Side-chain swaps in a minibinder against toxin Y4kP

Target, the bacterial toxin Y4kP: MIEWTEQATRQLDQAHDYITLSNCEEVAARITLQIVTSVQQLAVYPMSGRAGRVPGTRELIISNTPFIVAYAIEKTDIVVLAVYHGAQHWPEGF

Starting minibinder: SFLEKALKVLEENGIDAELTLSAEGLPVLAIWVASYDPEEENEIFKFQMYAFLLFIEDGEVVVKLDGEFDDFSKKFLEKLFEAVESQ

In silico complex, binder last:
């Protein structure tokens, strides 16, 4: 099962808004859908993200975009922790 | 195996990769690369990242990319396969 924290949901919305303002709604919708779709693939490939900068987390690279999704594996569940632009450093600690 | 040879090539070239397992326990090679194209007019796409999953299916190497193969990703894979075959 894949769960999204409130923070991750807000960050996805923020990414959508950013892309809409800097580009257009169609591009924002496409990238947002790609993020969600890529996250869904974690059910099949839970280890497809690289080891995260924060211990105990992993980072899913969203192909053809600059976006990264931070997540954790809790037993058989995937918990999506954050969505952010890969050109910015992940803050030390969350 | 092909996945182990590919991992060695990637590590020798400083490319971030990991040999891991699918949810069903099958070997998967995950590869993470980035590109920067200053000529790309769309600012959002100047910096792009790619996550490749390589695995063996029916004796053949399969490449999965959740996204579209573009010039960068195609060239990257061509170079990787050439390097592995030349070992």
């Amino acid at each position: 099962m894949i769960e999204w924290t409130e923070q991750a949901t807000r960050q996805l919305d923020q990414a959508h808004d950013y892309i809409t303002l800097s580009n257009c709604e169609e591009v924002a919708a496409r990238i947002t859908l790609q993020i969600v779709t890529s996250v869904q693939q974690l059910a099949v490939y839970p280890m497809s993200g690289r080891a995260g900068r924060v211990p105990g987390t992993r980072e899913l690279i969203i192909s053809n975009t600059p976006f990264i999704v931070a997540y954790a594996i809790e037993k058989t569940d995937i918990v999506v922790l954050a969505v952010y632009h890969g050109a910015q450093h992940w803050p030390e600690g969350f | 195996s092909f996945l182990e040879k590919a991992l060695k090539v990637l590590e020798e070239n400083g490319i971030d990769a990991e040999l891991t397992l699918s949810a069903e326990g099958l070997p998967v090679l995950a590869i993470w690369v980035a590109s920067y194209d200053p000529e790309e007019e769309n600012e959002i796409f100047k910096f792009q990242m790619y996550a490749f999953l390589l695995f063996i299916e029916d004796g053949e190497v399969v490449v999965k990319l959740d996204g579209e193969f573009d010039d960068f990703s195609k060239k990257f894979l061509e170079k990787l396969f050439e390097a592995v075959e030349s070992q």

All structures and outcomes here were computed from models of the interface, not measured.

1. The first mutant, L53F/K64R, changed the binder's Leu53 (strand 3), which rested against target Tyr45 and Ser48, and Lys64 (strand 4), which also met Tyr45. The pair was predicted to be tolerated without benefit, so the starting design remained the incumbent, the best design so far. Phe53 kept only Ser48, Arg64 had no steady partner, and binder positions 20, 22 and 23 lost contacts nearby. New contacts from binder Ile44 and Asp66 may have compensated.

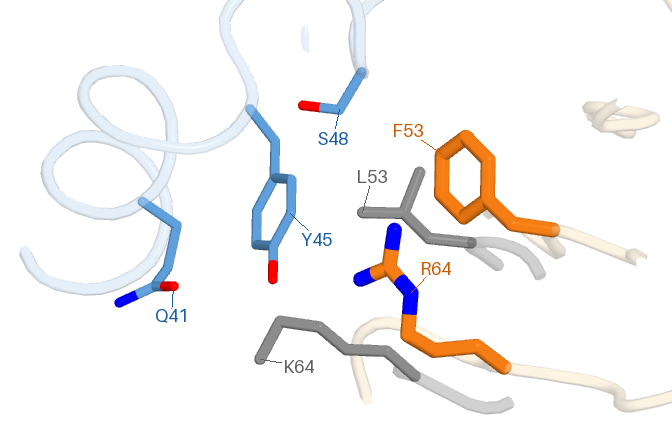
L53F/K64R beside target Gln41, Tyr45 and Ser48, with old side chains gray, new ones orange and target residues blue. Dashes in these pictures mark polar contacts in a single prediction; some don't hold up in repeat predictions, and the text doesn't count them.

2. T20V replaced a strand 1 threonine that lay against target Met47. This swap was predicted to be strongly advantageous and gave a new incumbent. Val20 touched the same methionine, so no new partner explained the gain. Valine has a methyl where threonine has a hydroxyl, which probably suited that nonpolar neighbor better.

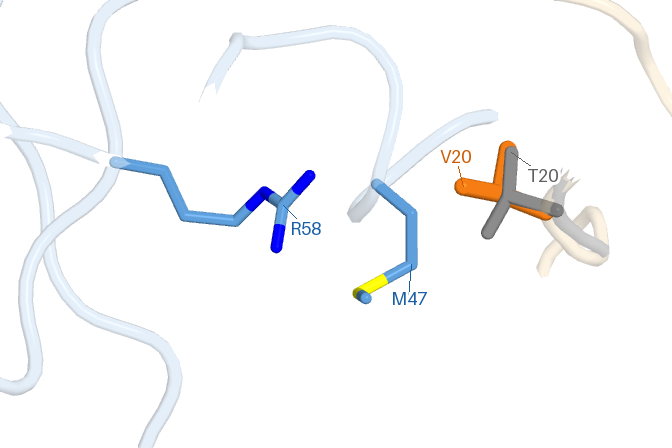
T20V with target Met47 and Arg58.

3. A34G removed the methyl of Ala34 in strand 2, a residue with no lasting target contact. The prediction was neutral, and the incumbent stayed. Gly34 formed a backbone hydrogen bond with target Pro91, and binder Phe47 reached target Trp90. Glycine's flexibility, usually a cost in a strand, may have offset these additions.

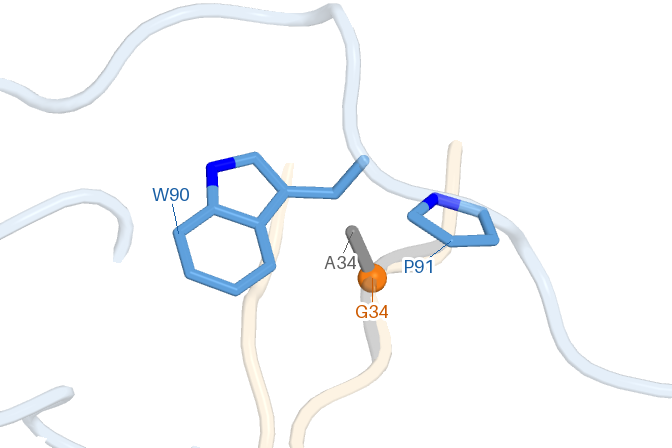
A34G near target Trp90 and Pro91.

4. Y36E/M49E/K64L altered Tyr36 (strand 2), which had no steady partner, Lys64, beside target Tyr45, and Met49 (strand 3). The methionine sat among target Ile61, Pro66, Phe67 and Ile68 and paired its backbone with Asn64 and Thr65. Predicted to be severely damaging, the mutant was dropped. It could not be placed reliably on the target. A charge in the hydrophobic pocket at position 49 was the likeliest cause, although that swap was not tested alone.

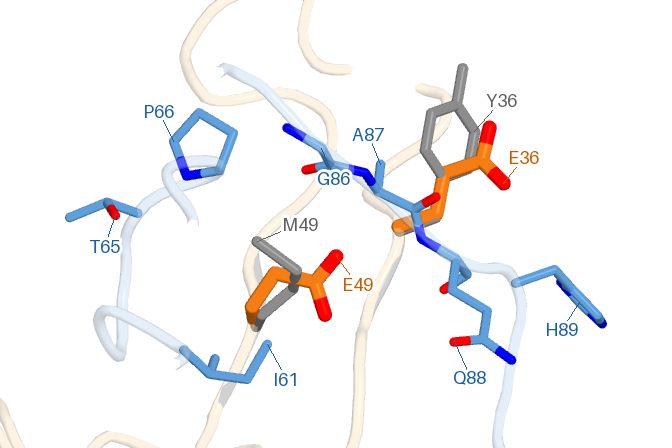
M49E and Y36E with target residues including Ile61, Pro66 and His89.

5. Y36L/I44T/Y50M changed Tyr36 again, along with the loop residue Ile44, which contacted target Tyr18, Ile19 and Pro66, and Tyr50 (strand 3), which grazed target Ile61, Ser63 and Asn64. The combination was predicted to be highly damaging and was not kept. No dependable bound arrangement emerged. The smaller, more polar threonine may have covered its nonpolar patch poorly, but losing either tyrosine could also have mattered.

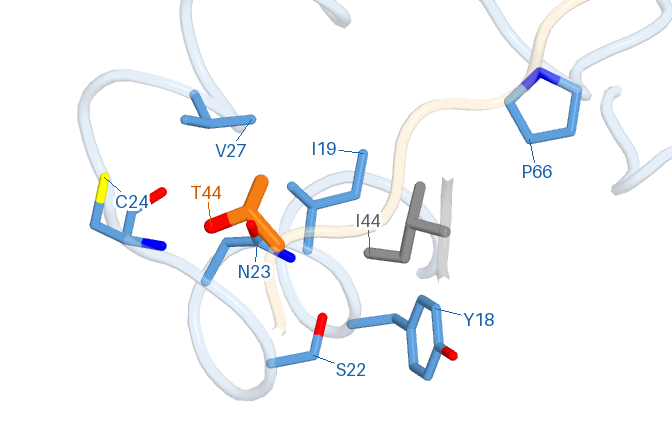
I44T, overlaid on the incumbent's pose, near target Tyr18, Ile19, Asn23 and Pro66.

6. D16Y/N42Q/Q48L replaced three polar binder residues. In the loops, Asp16 formed a salt bridge with target Arg50 and Asn42 hydrogen-bonded to target Asn23, while Gln48 (strand 3) leaned on target Asn64. The swaps were predicted to be very damaging, and the incumbent stood. The modelled complex was too uncertain to show contacts. Tyrosine cannot preserve a salt bridge, which offered one possible explanation.

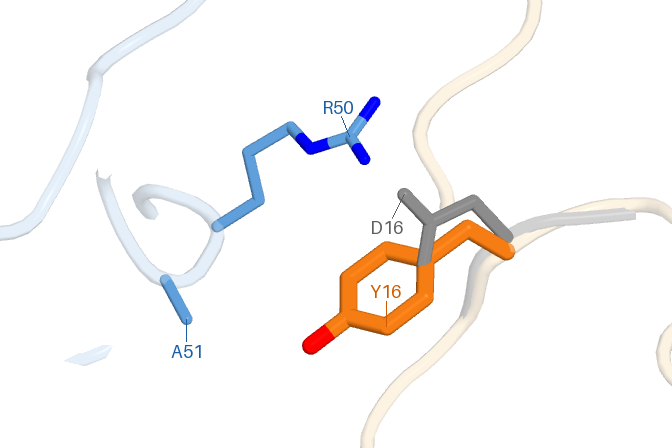
D16Y, overlaid on the incumbent's pose, beside target Arg50 and Ala51.

7. V33I/A51E changed Val33 (strand 2), which had no stable target contact, and Ala51 (strand 3), which touched target Ile61 and hydrogen-bonded through its backbone to Ser63. This mutant was predicted to be damaging and was set aside. Glu51 kept the backbone bond but lay against target Ser48 instead of Ile61. Binder Ile44 lost target Pro66, while binder Phe47 gained Trp90. A carboxylate may have been poorly accommodated near Ile61, though V33I could have contributed.

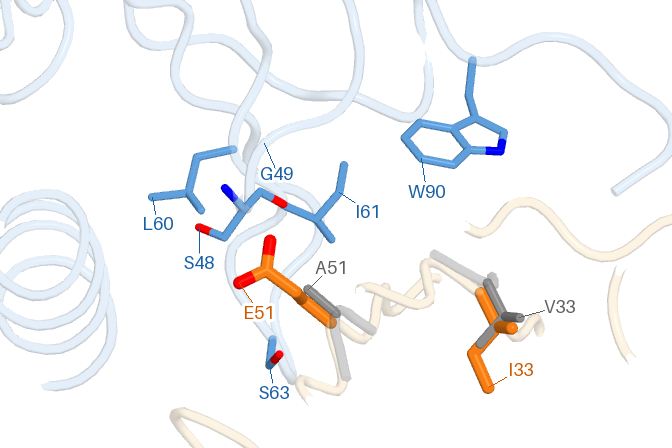
A51E and V33I with target residues including Ser48, Ile61 and Ser63.

8. D16Y/W32S/K64I revisited Asp16 and Lys64, the partners of target Arg50 and Tyr45, and changed Trp32 in strand 2. That tryptophan covered target Ser48, Gly49, Arg50 and Ile61 and hydrogen-bonded to the Ser48 backbone. The predicted effect was severely damaging, leaving the incumbent in place. No trustworthy placement was found. Serine could hardly fill the space of an indole ring, but D16Y, shared with mutant 6, was also a suspect.

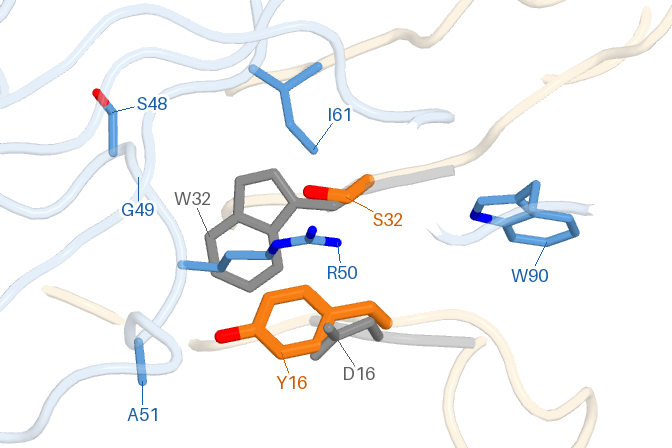
W32S and D16Y with target residues including Ser48, Gly49, Arg50 and Ile61.

9. L10S/A34V/A51R changed Leu10 (helix 1) and Ala34, neither in steady contact with the target, and Ala51, next to target Ile61 and Ser63. The mutant was predicted to be tolerated but did not displace the incumbent. Arg51 kept the Ser63 bond, reached target Leu60 and hydrogen-bonded to Ser48 and the Ile61 backbone. Binder Asp66 gained contacts with target Ser38 and Ser63. Position 51 apparently had room for a long side chain, so size alone was unlikely to explain mutant 7.

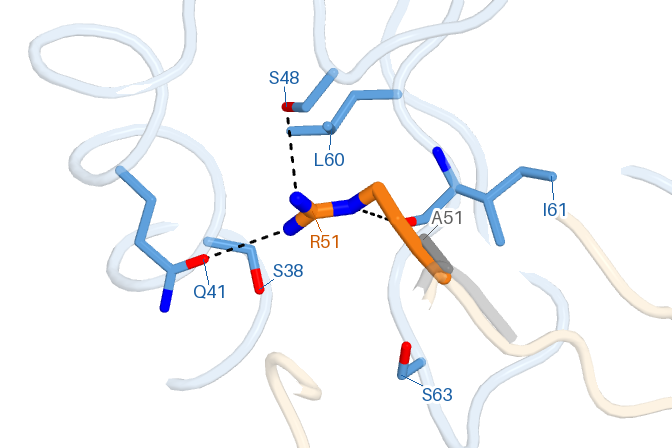
A51R among target residues including Ser48, Leu60, Ile61 and Ser63.

10. A34Y/F47S enlarged the unengaged Ala34 and shrank Phe47 (strand 3), whose ring lay on target Pro66 and Gly86. The exchange was predicted to be damaging and was not carried forward. Tyr34 engaged target Gln88 and Trp90, but Ser47 only brushed Thr65 and Pro66. Binder Leu10 gained target Phe94, and binder Trp32 lost its packing against Ser48. The new contacts probably could not repay the loss of the ring at 47.

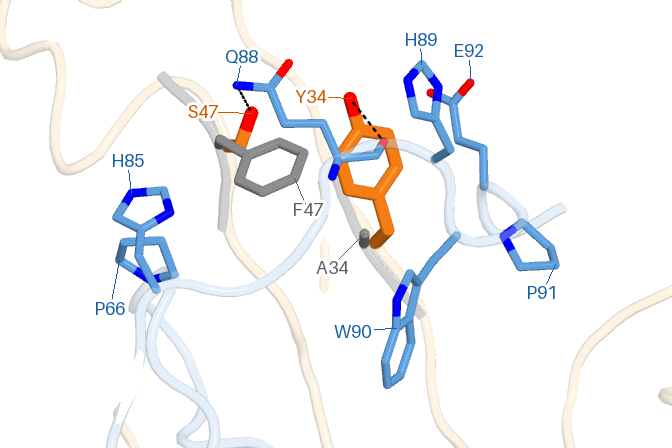
A34Y/F47S with target residues including Pro66, Gln88 and Trp90.

11. L65Y replaced a strand 4 leucine that contacted target Ser63. It was predicted to be tolerated, with no real gain, and the incumbent was retained. Tyr65 still met Ser63 and added a hydrogen bond to target Asn64. Such a bond may yield little when it merely replaces bonds to water.

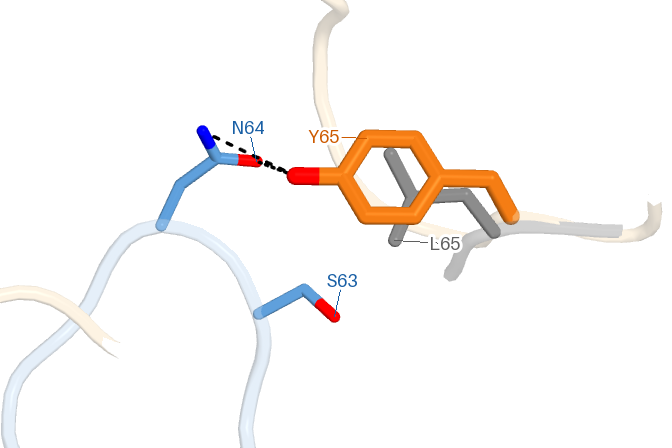
L65Y beside target Ser63 and Asn64.

12. V28I/A51S slightly enlarged Val28 (strand 2), which touched target Tyr45, and Ala51, the neighbor of target Ile61 and Ser63. Together the swaps were predicted to be advantageous, and this mutant became the incumbent. Both residues kept their partners, while binder Asp66 gained packing and hydrogen bonds with Ser63. Isoleucine may have covered Tyr45 more fully, or serine may have suited its partly polar surroundings, but neither was tested separately.

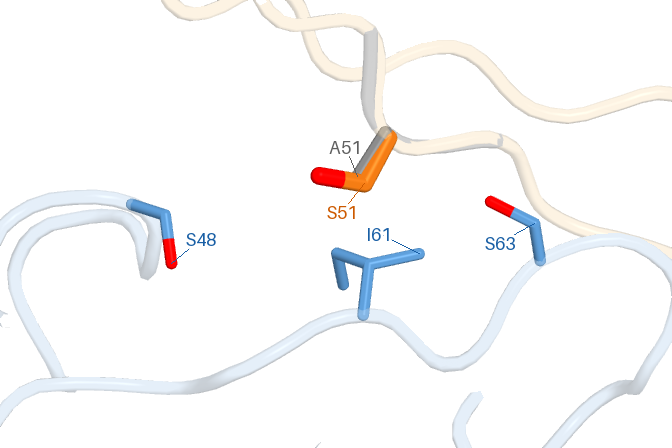
A51S with target Ser48, Ile61 and Ser63.

13. A23Y put a large ring on a loop residue that nestled against target Val44 and Pro46 and shared a backbone hydrogen bond with Val44. The swap was predicted to be strongly damaging, so alanine stayed. Tyr23 retained only the Pro46 contact. Its bulk probably kept the two backbones from approaching closely.

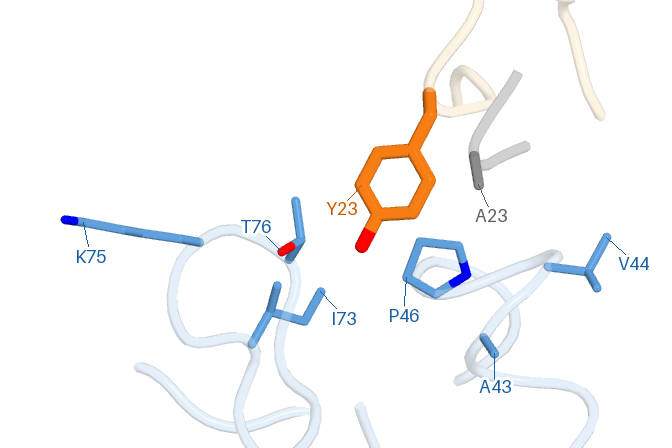
A23Y near target Ala43, Val44 and Pro46.

14. N13R/M49L/D66N changed Asn13 (helix 1), which had no steady partner, Met49 in the target's hydrophobic pocket, and the loop residue Asp66, which hydrogen-bonded to target Ser38 and Ser63. Predicted to be advantageous, all three swaps entered the incumbent. Arg13 made no lasting contact, and Leu49 kept the backbone pairing and every pocket partner except Phe67. Asn66 lost the hydrogen bond to Ser38 but added bonds to target Gln34 and the Ile61 backbone. Binder Asp70 gained a bond to target Asn64, while binder Phe45 lost Val27. Asparagine's amide can donate hydrogen bonds, unlike a carboxylate, and may have helped, although no single swap could be credited.

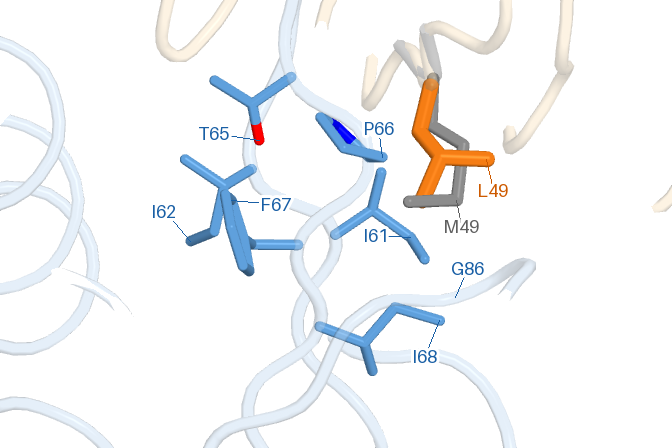
M49L among target residues including Ile61, Pro66, Phe67 and Ile68.

15. L65K placed a positive charge where leucine rested on target Ser63. The predicted effect was highly damaging, and the swap was discarded. Lys65 touched Ser63 and hydrogen-bonded to target Asn64, just as the tolerated tyrosine had, so the contacts did not explain the result. Perhaps this position was too sheltered from water for a charge.

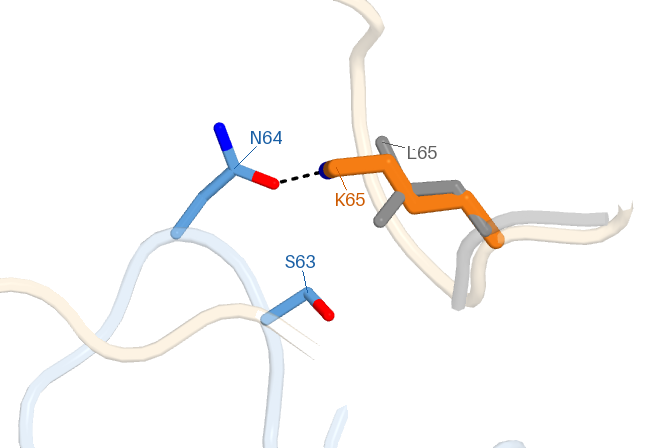
L65K beside target Ser63 and Asn64.

16. N42D made an acid of the loop asparagine that hydrogen-bonded to target Asn23. This was predicted to be tolerated but no better, leaving the incumbent unchanged. Asp42 kept the bond, and binder Phe45 regained target Val27. Either side chain could presumably accept a hydrogen bond from the target's amide.

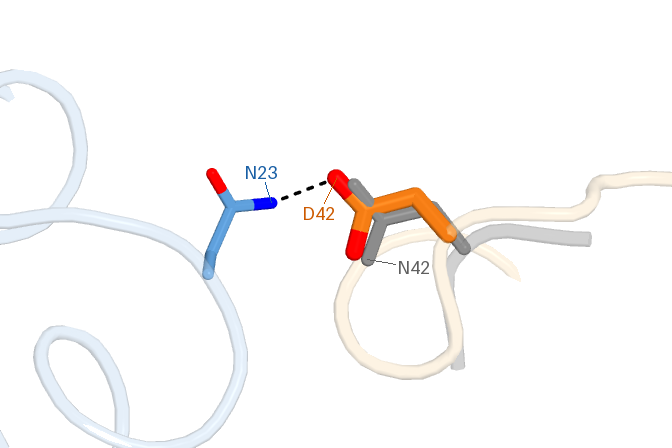
N42D beside target Asn23.

17. L53K introduced a charge in place of the leucine lying against target Tyr45 and Ser48. The mutant was predicted to be severely damaging and was rejected. Lys53 only skimmed Ser48. Binder Glu18 lost its salt bridge to target Arg58, and binder Val20 and Ser22 parted from target Met47 and Tyr45. Mutant 1, with phenylalanine here, had shed similar packing without penalty, so the charge or the lost salt bridge seemed the likelier cause.

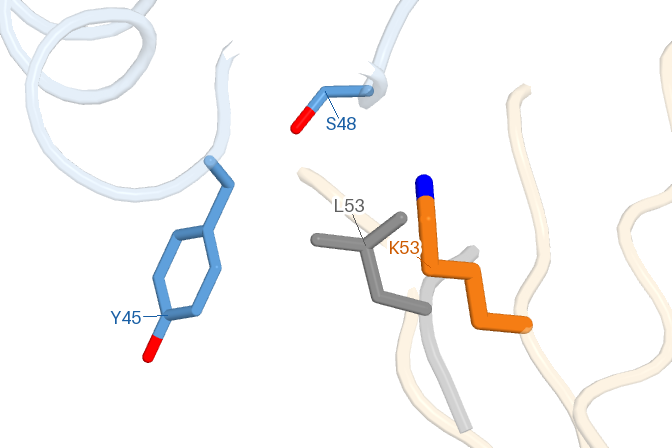
L53K with target Tyr45 and Ser48.

The best design overall was mutant 14, which carried N13R/T20V/V28I/M49L/A51S/D66N relative to the start. Together these swaps were predicted to be strongly advantageous, and the interface was modelled with confidence.

Final minibinder: SFLEKALKVLEERGIDAELVLSAEGLPILAIWVASYDPEEENEIFKFQLYSFLLFIEDGEVVVKLNGEFDDFSKKFLEKLFEAVESQ

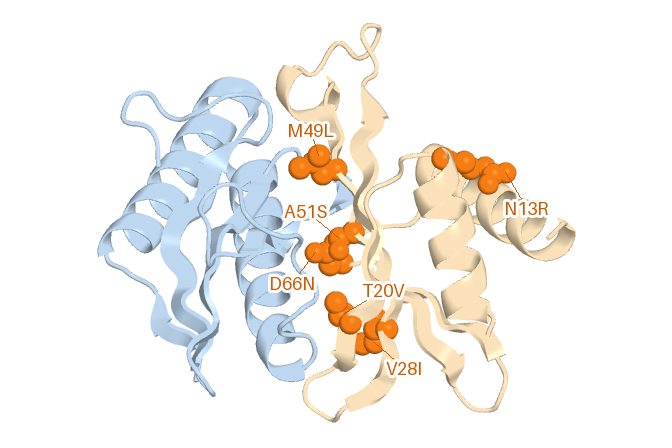
The final complex, with the target pale blue, the binder pale orange and side chains that differ from the start as orange spheres.

The predictions favored a binder whose strand 3 hydrogen-bonded through its backbone to target Ser63, Asn64 and Thr65, with a nonpolar residue such as Leu49 set among target Ile61, Pro66 and Ile68. The best designs kept Trp32, Ile44 and Phe47 around this center, though these were only ever replaced alongside other swaps. Against the target stretch from Val44 to Ser48, the preference was for valine over threonine at binder position 20, the clearest single gain, with a small residue at 23 and a hydrophobic one at 53. Binder Ile28, Ser51 and Asn66 each belonged to a favorable combination. The favored designs also retained salt bridges from binder Asp16 and Glu18 to target Arg50 and Arg58, and either asparagine or aspartate served at 42.

The predictions argued most directly against tyrosine at binder position 23 and lysine at 53 or 65, where leucine or an aromatic ring was accepted. With less certainty, they disfavored glutamate at 49 or 51, small polar residues at 32, 44 or 47, and tyrosine at 16. Extra contacts from position 34 to the target's C-terminal tail brought no predicted net benefit.